# Fitting a nanobody to a helical surface of an ArsR family regulator

This site asks a binder to cover aromatic rings and aliphatic side chains while accommodating the serine, threonine and glutamate residues among them. It lies on a mostly helical surface of an ArsR family transcriptional regulator from the Rhizobium/Agrobacterium group.

Target sequence: MNNISLAEQPDFVETSAALLQAMANPARINILIILAEREVSVGPLSELVGLSQSALSQHLAKLRQAGLVSTRREAHTVYYICKSSAVLRILAILSEFYTKRTFFDT

Starting nanobody: EVQLVESGGGLVQPGRSLTLSCAASGFTVSNSAFGWYRQAPGKQRELVAAIFILYTYYADSVKGRFTISRDNAKNSIYLQMNSLRPEDTALYYCAAVLLREPGKEYWGQGTQVTVSS

In silico complex, binder last:
Amino acid sequence: MNNISLAEQPDFVETSAALLQAMANPARINILIILAEREVSVGPLSELVGLSQSALSQHLAKLRQAGLVSTRREAHTVYYICKSSAVLRILAILSEFYTKRTFFDT
Amino acid sequence: EVQLVESGGGLVQPGRSLTLSCAASGFTVSNSAFGWYRQAPGKQRELVAAIFILYTYYADSVKGRFTISRDNAKNSIYLQMNSLRPEDTALYYCAAVLLREPGKEYWGQGTQVTVSS
């Protein structure tokens, strides 16, 4: 630890808060759920989430800046994917809590 | 109108397999929570499997033998039941809770599964 500056080690608290802030929006949660199952290009994705392509692009930019989605280009088409293990695990945990509340506590 | 229609039940011998289907209409299955329940005569209804987004649940009595899955293209939920035992005999129900209507449960009519020689 003596040879490493704080600027070279991502702070757990700040890194975790940034990740959660990028996810903390109903539209972005929905986008991530879809992209966790398969990669999707912008046109079809905007239809799936019920947003204009402009609004979708703003959300995708926030997710991309946070490193939660990446892109793959094929000819004229850009596909978005989510391969972040942190996002997948968080969504799985949230899904588990919702499922247990829905089917066990009702 | 939201509807869930189960199918695929029947009489099978122990050790065999059966696939139950739950066809949904009036909503899309992709973002809804689903459960397969079963109820044997004189017993309380029990949850045997559930699926929501990236989470699946199985009751201990069926873990390793039953698999729940979702097919968004067919708007359907499935329960693959392998290595069936007589104690799996029950009326099987599909249930859904839609995210837009929390606290409201939708149920199918049930499909009978009988495991007997």

All structures and outcomes here are computed predictions, with no experiment behind them. Numbering is sequential along each chain, without an antibody scheme.

Initially, the nanobody's CDR2 loop lies along the target helix from Leu88 to Phe104. CDR1 and framework residues surround target Phe103, while CDR3 reaches target Tyr98, Thr102 and Thr106. Each mutant is built on the running best and compared with it.

## Alanine 50 to phenylalanine

Changing alanine 50 to phenylalanine gives a predicted loss. This CDR2 methyl group sits against target Phe103, and a second ring probably crowds that space. The mutant cannot be placed reliably, so the start remains the running best.

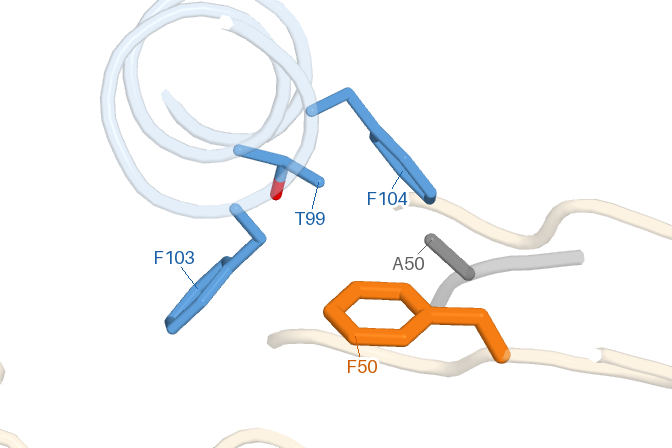
Alanine 50 (gray) to phenylalanine (orange), with target Thr99, Phe103 and Phe104 in blue. In every panel, a dashed line is a polar contact in that particular model; the discussion ignores those that don't recur across predictions.

## Leucine 99 to aspartate

Leucine 99 to aspartate leaves predicted binding about level. The CDR3 leucine rests on target Tyr98, which aspartate only grazes, suggesting that this contact contributes little. Leucine stays.

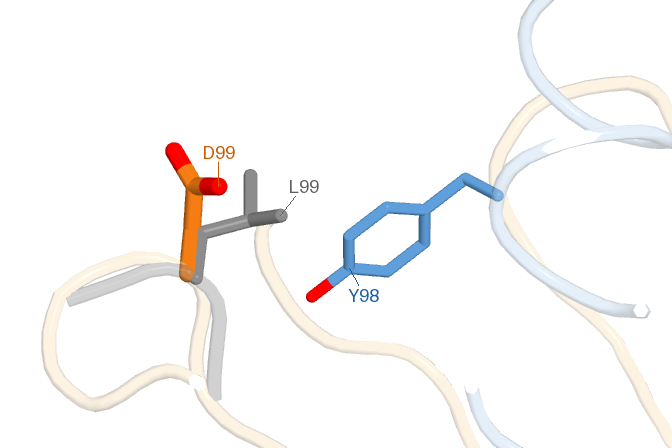
Leucine 99 to aspartate, beside target Tyr98.

## Phenylalanine 52 to leucine

With phenylalanine 52 changed to leucine, the nanobody is far less likely to bind, by the model. The CDR2 ring covers target Ser95 and Tyr98. Leucine is also hydrophobic but may lack the broad, flat face needed here; its own contacts are uncertain.

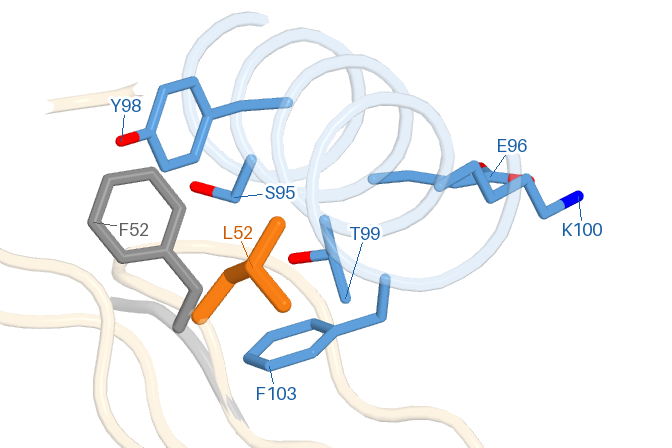
Phenylalanine 52 to leucine, overlaid on the earlier pose, with target Ser95 and Tyr98.

## Isoleucine 53 to glutamate, tyrosine 55 to phenylalanine

Together, isoleucine 53 to glutamate and tyrosine 55 to phenylalanine cause a large predicted loss. In CDR2, the isoleucine meets target Ile33, and the tyrosine spans target Ser95, Glu96 and Thr99. Putting a charge against a nonpolar side chain could be costly, but this mutant has no dependable pose and does not separate the edits.

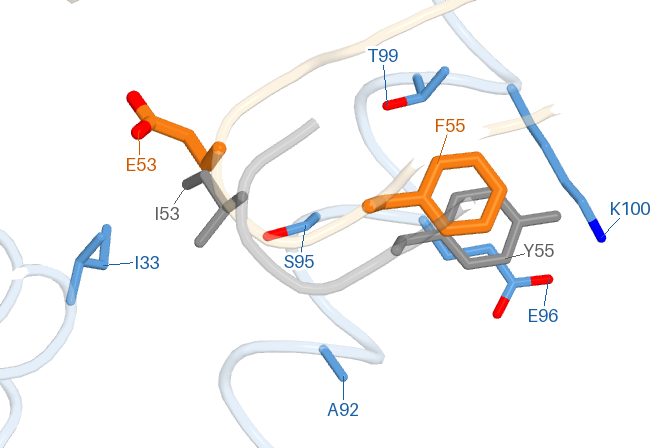
Isoleucine 53 to glutamate and tyrosine 55 to phenylalanine, with target Ile33, Ser95, Glu96 and Thr99.

## Leucine 54 to tyrosine

Leucine 54 to tyrosine makes binding less likely, by the model. This CDR2 leucine nestles against target Leu88, Leu91 and Ala92. A longer ring with a polar tip may fit that aliphatic patch poorly, though the mutant's placement is unresolved.

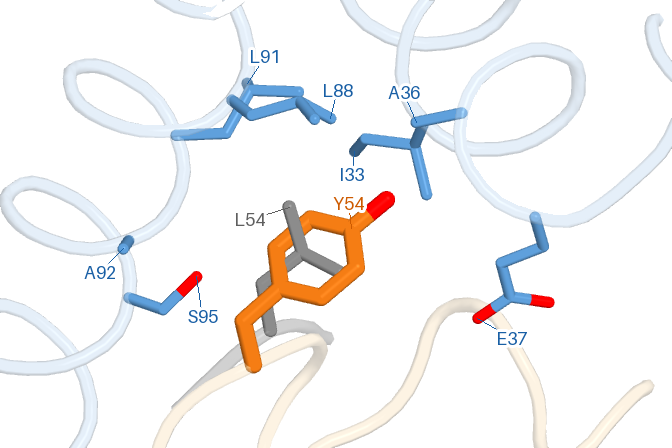
Leucine 54 to tyrosine, with target Leu88, Leu91 and Ala92.

## Glycine 35 to arginine

A large predicted loss follows from glycine 35 to arginine. The CDR1 glycine lies just within reach of target Phe103, probably leaving no room for a long, charged side chain. No trustworthy pose emerges.

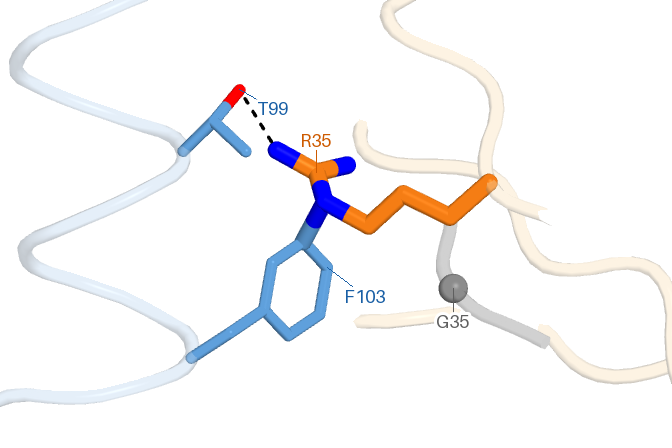
Glycine 35 to arginine, near target Thr99 and Phe103.

## Tyrosine 57 to valine

The tyrosine 57 to valine mutant is much less likely to bind, by the model. This CDR2 tyrosine lies against target Phe104. Short, branched valine presumably cannot replace the contact between rings, although the complex is too uncertain to confirm that.

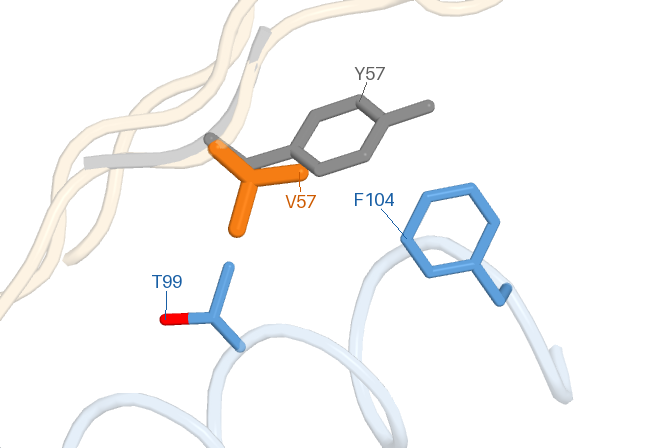
Tyrosine 57 to valine, overlaid on the earlier pose, with target Thr99 and Phe104.

## Phenylalanine 52 to leucine, tyrosine 55 to aspartate

Pairing phenylalanine 52 to leucine with tyrosine 55 to aspartate produces a predicted loss. Two rings that cover target Ser95, Glu96, Tyr98 and Thr99 disappear, and the mutant has no reliable placement. The contacts do not explain why it fares less badly than the leucine edit alone.

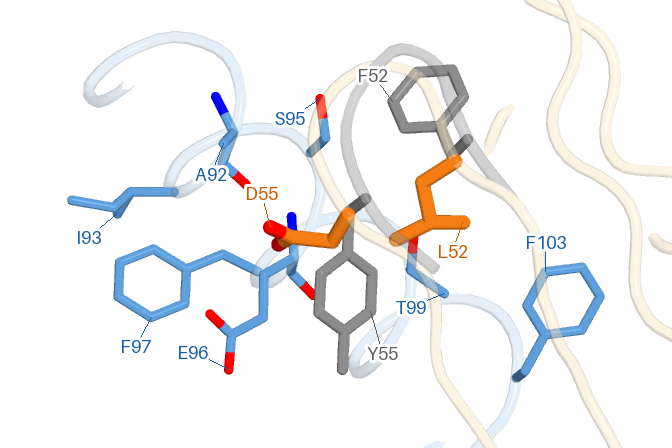
Phenylalanine 52 to leucine and tyrosine 55 to aspartate, overlaid on the earlier pose, with target Ser95, Glu96 and Thr99.

## Leucine 54 to glycine

Leucine 54 to glycine comes out as a predicted loss, with an uncertain pose. Glycine has no side chain to cover target Leu88, Leu91 and Ala92, and may loosen the loop. Alongside the tyrosine result, this suggests a preference for a medium-sized hydrophobic residue.

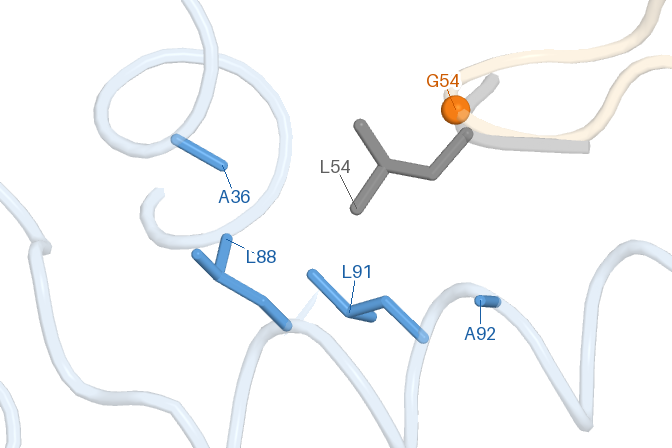
Leucine 54 to glycine, with target Leu88, Leu91 and Ala92.

## Isoleucine 53 to serine

Isoleucine 53 to serine makes little difference to predicted binding. Packing against target Ile33 fades to a light touch on Ile33 and Ser95, and binder Ala33 loses target Tyr98. A large hydrophobic side chain seems dispensable here, but the start remains the running best.

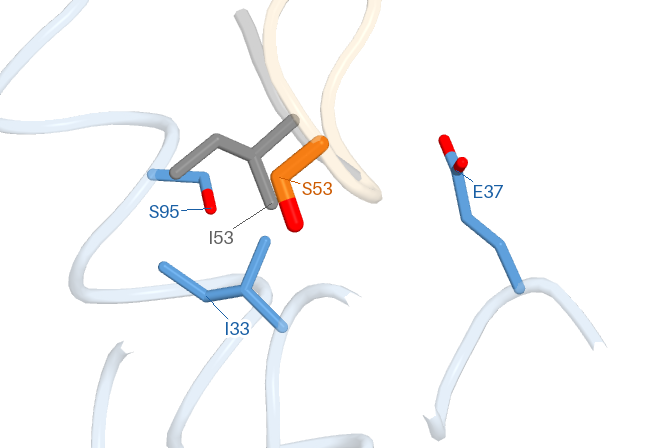
Isoleucine 53 to serine, with target Ile33, Glu37 and Ser95.

## Alanine 95 to tryptophan

Changing alanine 95 to tryptophan brings a large predicted loss. This CDR3 alanine just brushes target Phe103, and the mutant settles into no convincing pose. As at binder positions 35 and 50, added bulk probably takes space that the target ring needs.

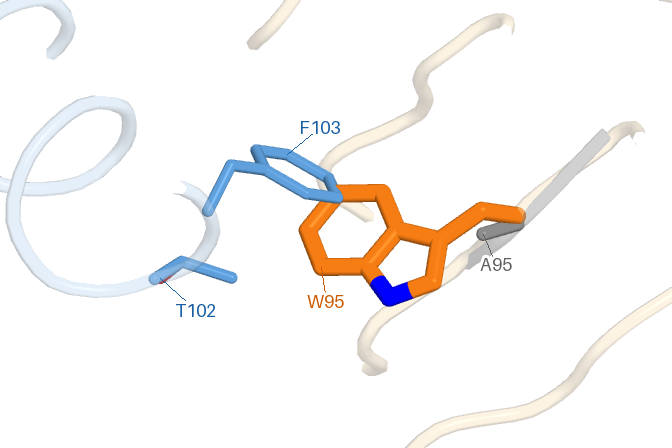
Alanine 95 to tryptophan, overlaid on the earlier pose, with target Thr102 and Phe103.

## Valine 97 to glycine

Valine 97 to glycine gives a predicted gain and becomes the running best. The CDR3 valine presses on target Thr102, whereas glycine hardly reaches it. Binder Ala33 now meets Thr102 in place of Tyr98, and the backbones of binder Leu54 and Leu99 form hydrogen bonds to target Ser95 and Arg101, respectively.

Leu54 also gives up packing against target Leu88 and Ala92. Removing the branched side chain may let the whole interface settle differently, with new contacts outweighing those lost.

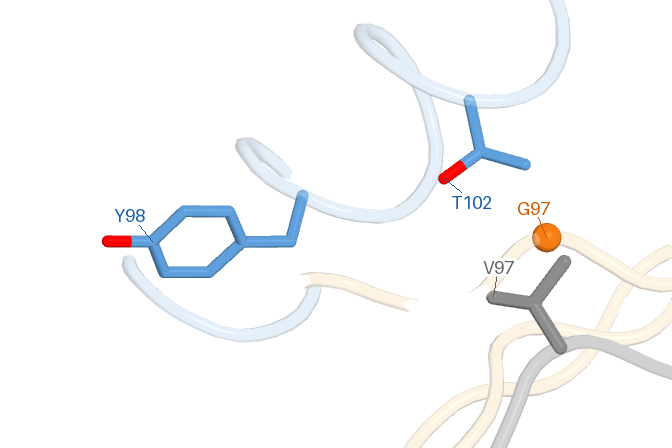
Valine 97 to glycine, with target Tyr98 and Thr102.

## Glutamate 105 to leucine

With glutamate 105 changed to leucine, the nanobody is more likely to bind, by the model. This CDR3 glutamate, hydrogen-bonded to target Thr106 at the start, only skims target Thr102 and Phe103 in the running best. Leucine lies against Phe103, plausibly a better neighbor for the ring than a carboxylate. It is carried forward with Gly97.

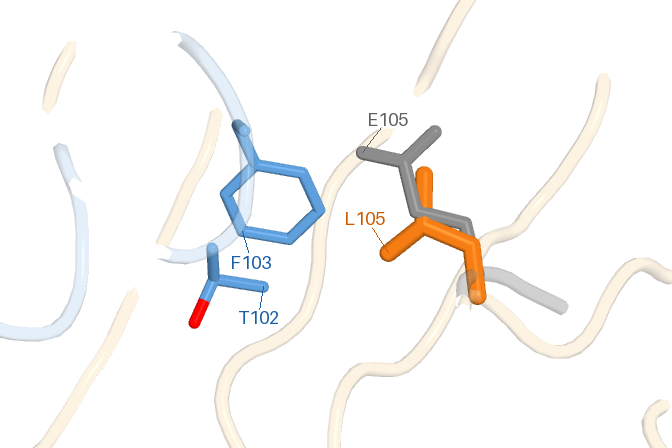
Glutamate 105 to leucine, with target Thr102 and Phe103.

## Phenylalanine 34 to tyrosine, tyrosine 55 to threonine

Combining phenylalanine 34 to tyrosine with tyrosine 55 to threonine yields a predicted loss. In CDR1, either ring at 34 scarcely contacts target Phe103. Threonine keeps target Ser95 and Glu96 and adds a hydrogen bond to the Glu96 backbone, but no longer covers Thr99. That shorter reach may matter, though neither edit is isolated.

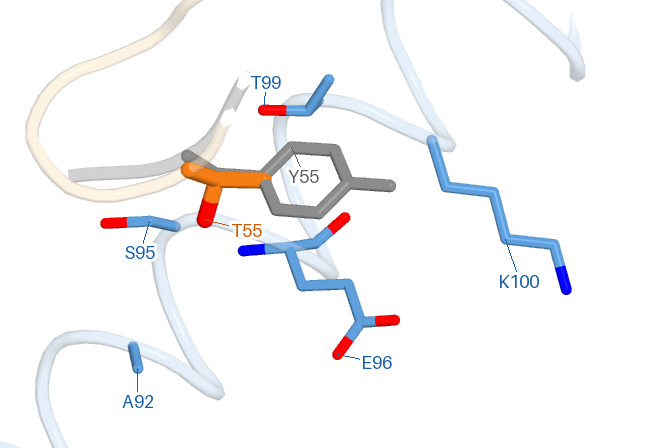
Tyrosine 55 to threonine, with target Ser95, Glu96 and Thr99.

## Alanine 33 to proline, tyrosine 55 to phenylalanine

Alanine 33 to proline plus tyrosine 55 to phenylalanine produces a predicted gain, and both join the running best. In CDR1, proline keeps alanine's contacts with target Thr102 and Phe103 and adds Thr99. Phenylalanine covers the same target residues as tyrosine. Extra packing or a stiffer loop could explain the result, but this pair alone cannot assign credit.

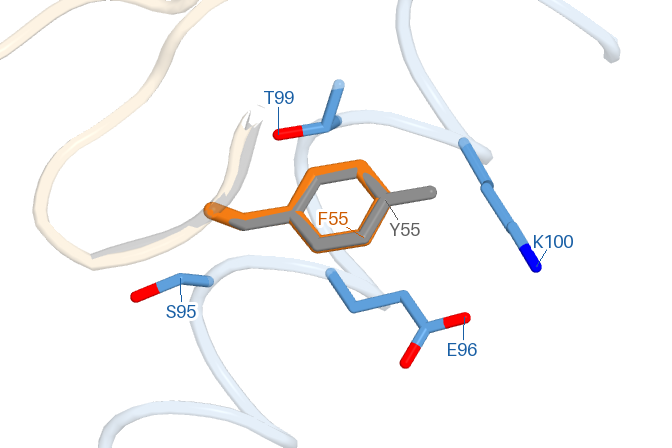
Tyrosine 55 to phenylalanine, with target Ser95, Glu96 and Thr99.

## Phenylalanine 55 to tyrosine

Returning phenylalanine 55 to tyrosine leaves predicted binding essentially unchanged, so phenylalanine stays. Both rings span target Ser95, Glu96 and Thr99. The hydroxyl appears unimportant, which points to binder Pro33 as the source of the preceding gain.

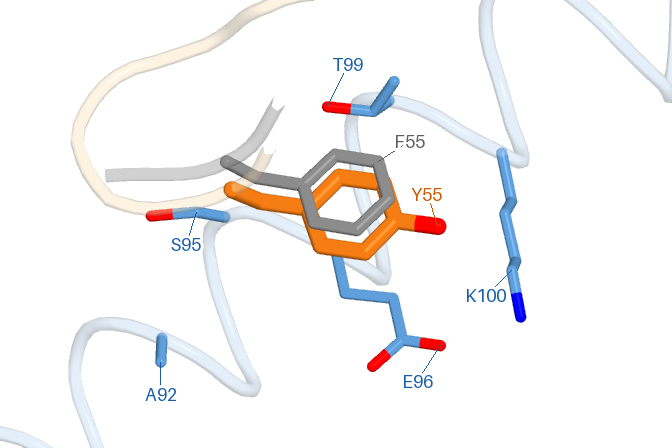
Phenylalanine 55 to tyrosine, with target Ser95, Glu96 and Thr99.

## Leucine 54 to aspartate

Leucine 54 to aspartate makes binding far less likely, by the model. Leucine contacts target Leu91 and Ala92, with its backbone hydrogen-bonded to Ser95. Aspartate instead sits near target Glu37, probably adding charge repulsion to the loss of hydrophobic packing.

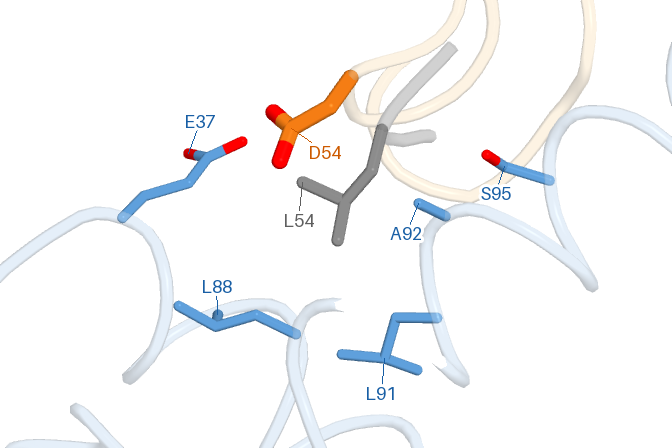
Leucine 54 to aspartate, with target Glu37, Leu91, Ala92 and Ser95.

## The overall best design

The best design carries alanine 33 to proline, tyrosine 55 to phenylalanine, valine 97 to glycine and glutamate 105 to leucine. It shows a large predicted gain over the start, with moderate confidence in the modelled interface.

Final sequence: EVQLVESGGGLVQPGRSLTLSCAASGFTVSNSPFGWYRQAPGKQRELVAAIFILFTYYADSVKGRFTISRDNAKNSIYLQMNSLRPEDTALYYCAAGLLREPGKLYWGQGTQVTVSS

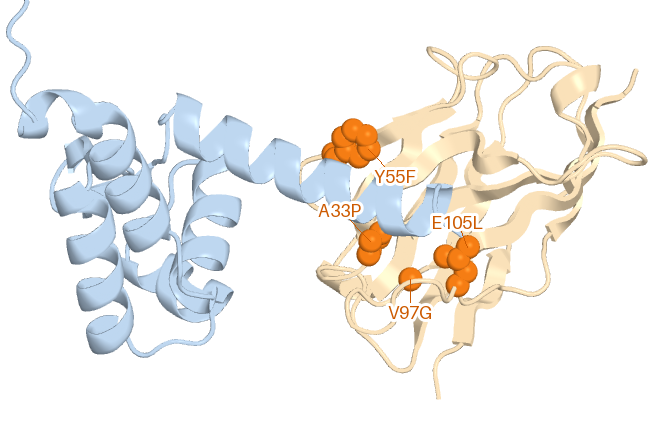
The final complex, with the target pale blue, the binder pale orange and side chains that differ from the start as orange spheres.

## What this target wants from a binder

The predictions favor a roomy, nonpolar pocket for target Phe103, lined by binder Pro33, Tyr37, Leu47, Ala50 and Leu105. They prefer small residues at binder positions 35, 50 and 95, and glycine over valine at 97, opposite target Thr102.

Along the helix, they favor aromatic side chains: binder Phe52 against target Ser95 and Tyr98, binder Tyr57 against target Phe104, and either phenylalanine or tyrosine at 55. Leucine fares best of the residues tried at binder position 54, while 53 tolerates serine and 99 tolerates aspartate.

By the model, the things to avoid are bulk inside the pocket for target Phe103, loss of the CDR2 rings, and negative charge close to target Glu37.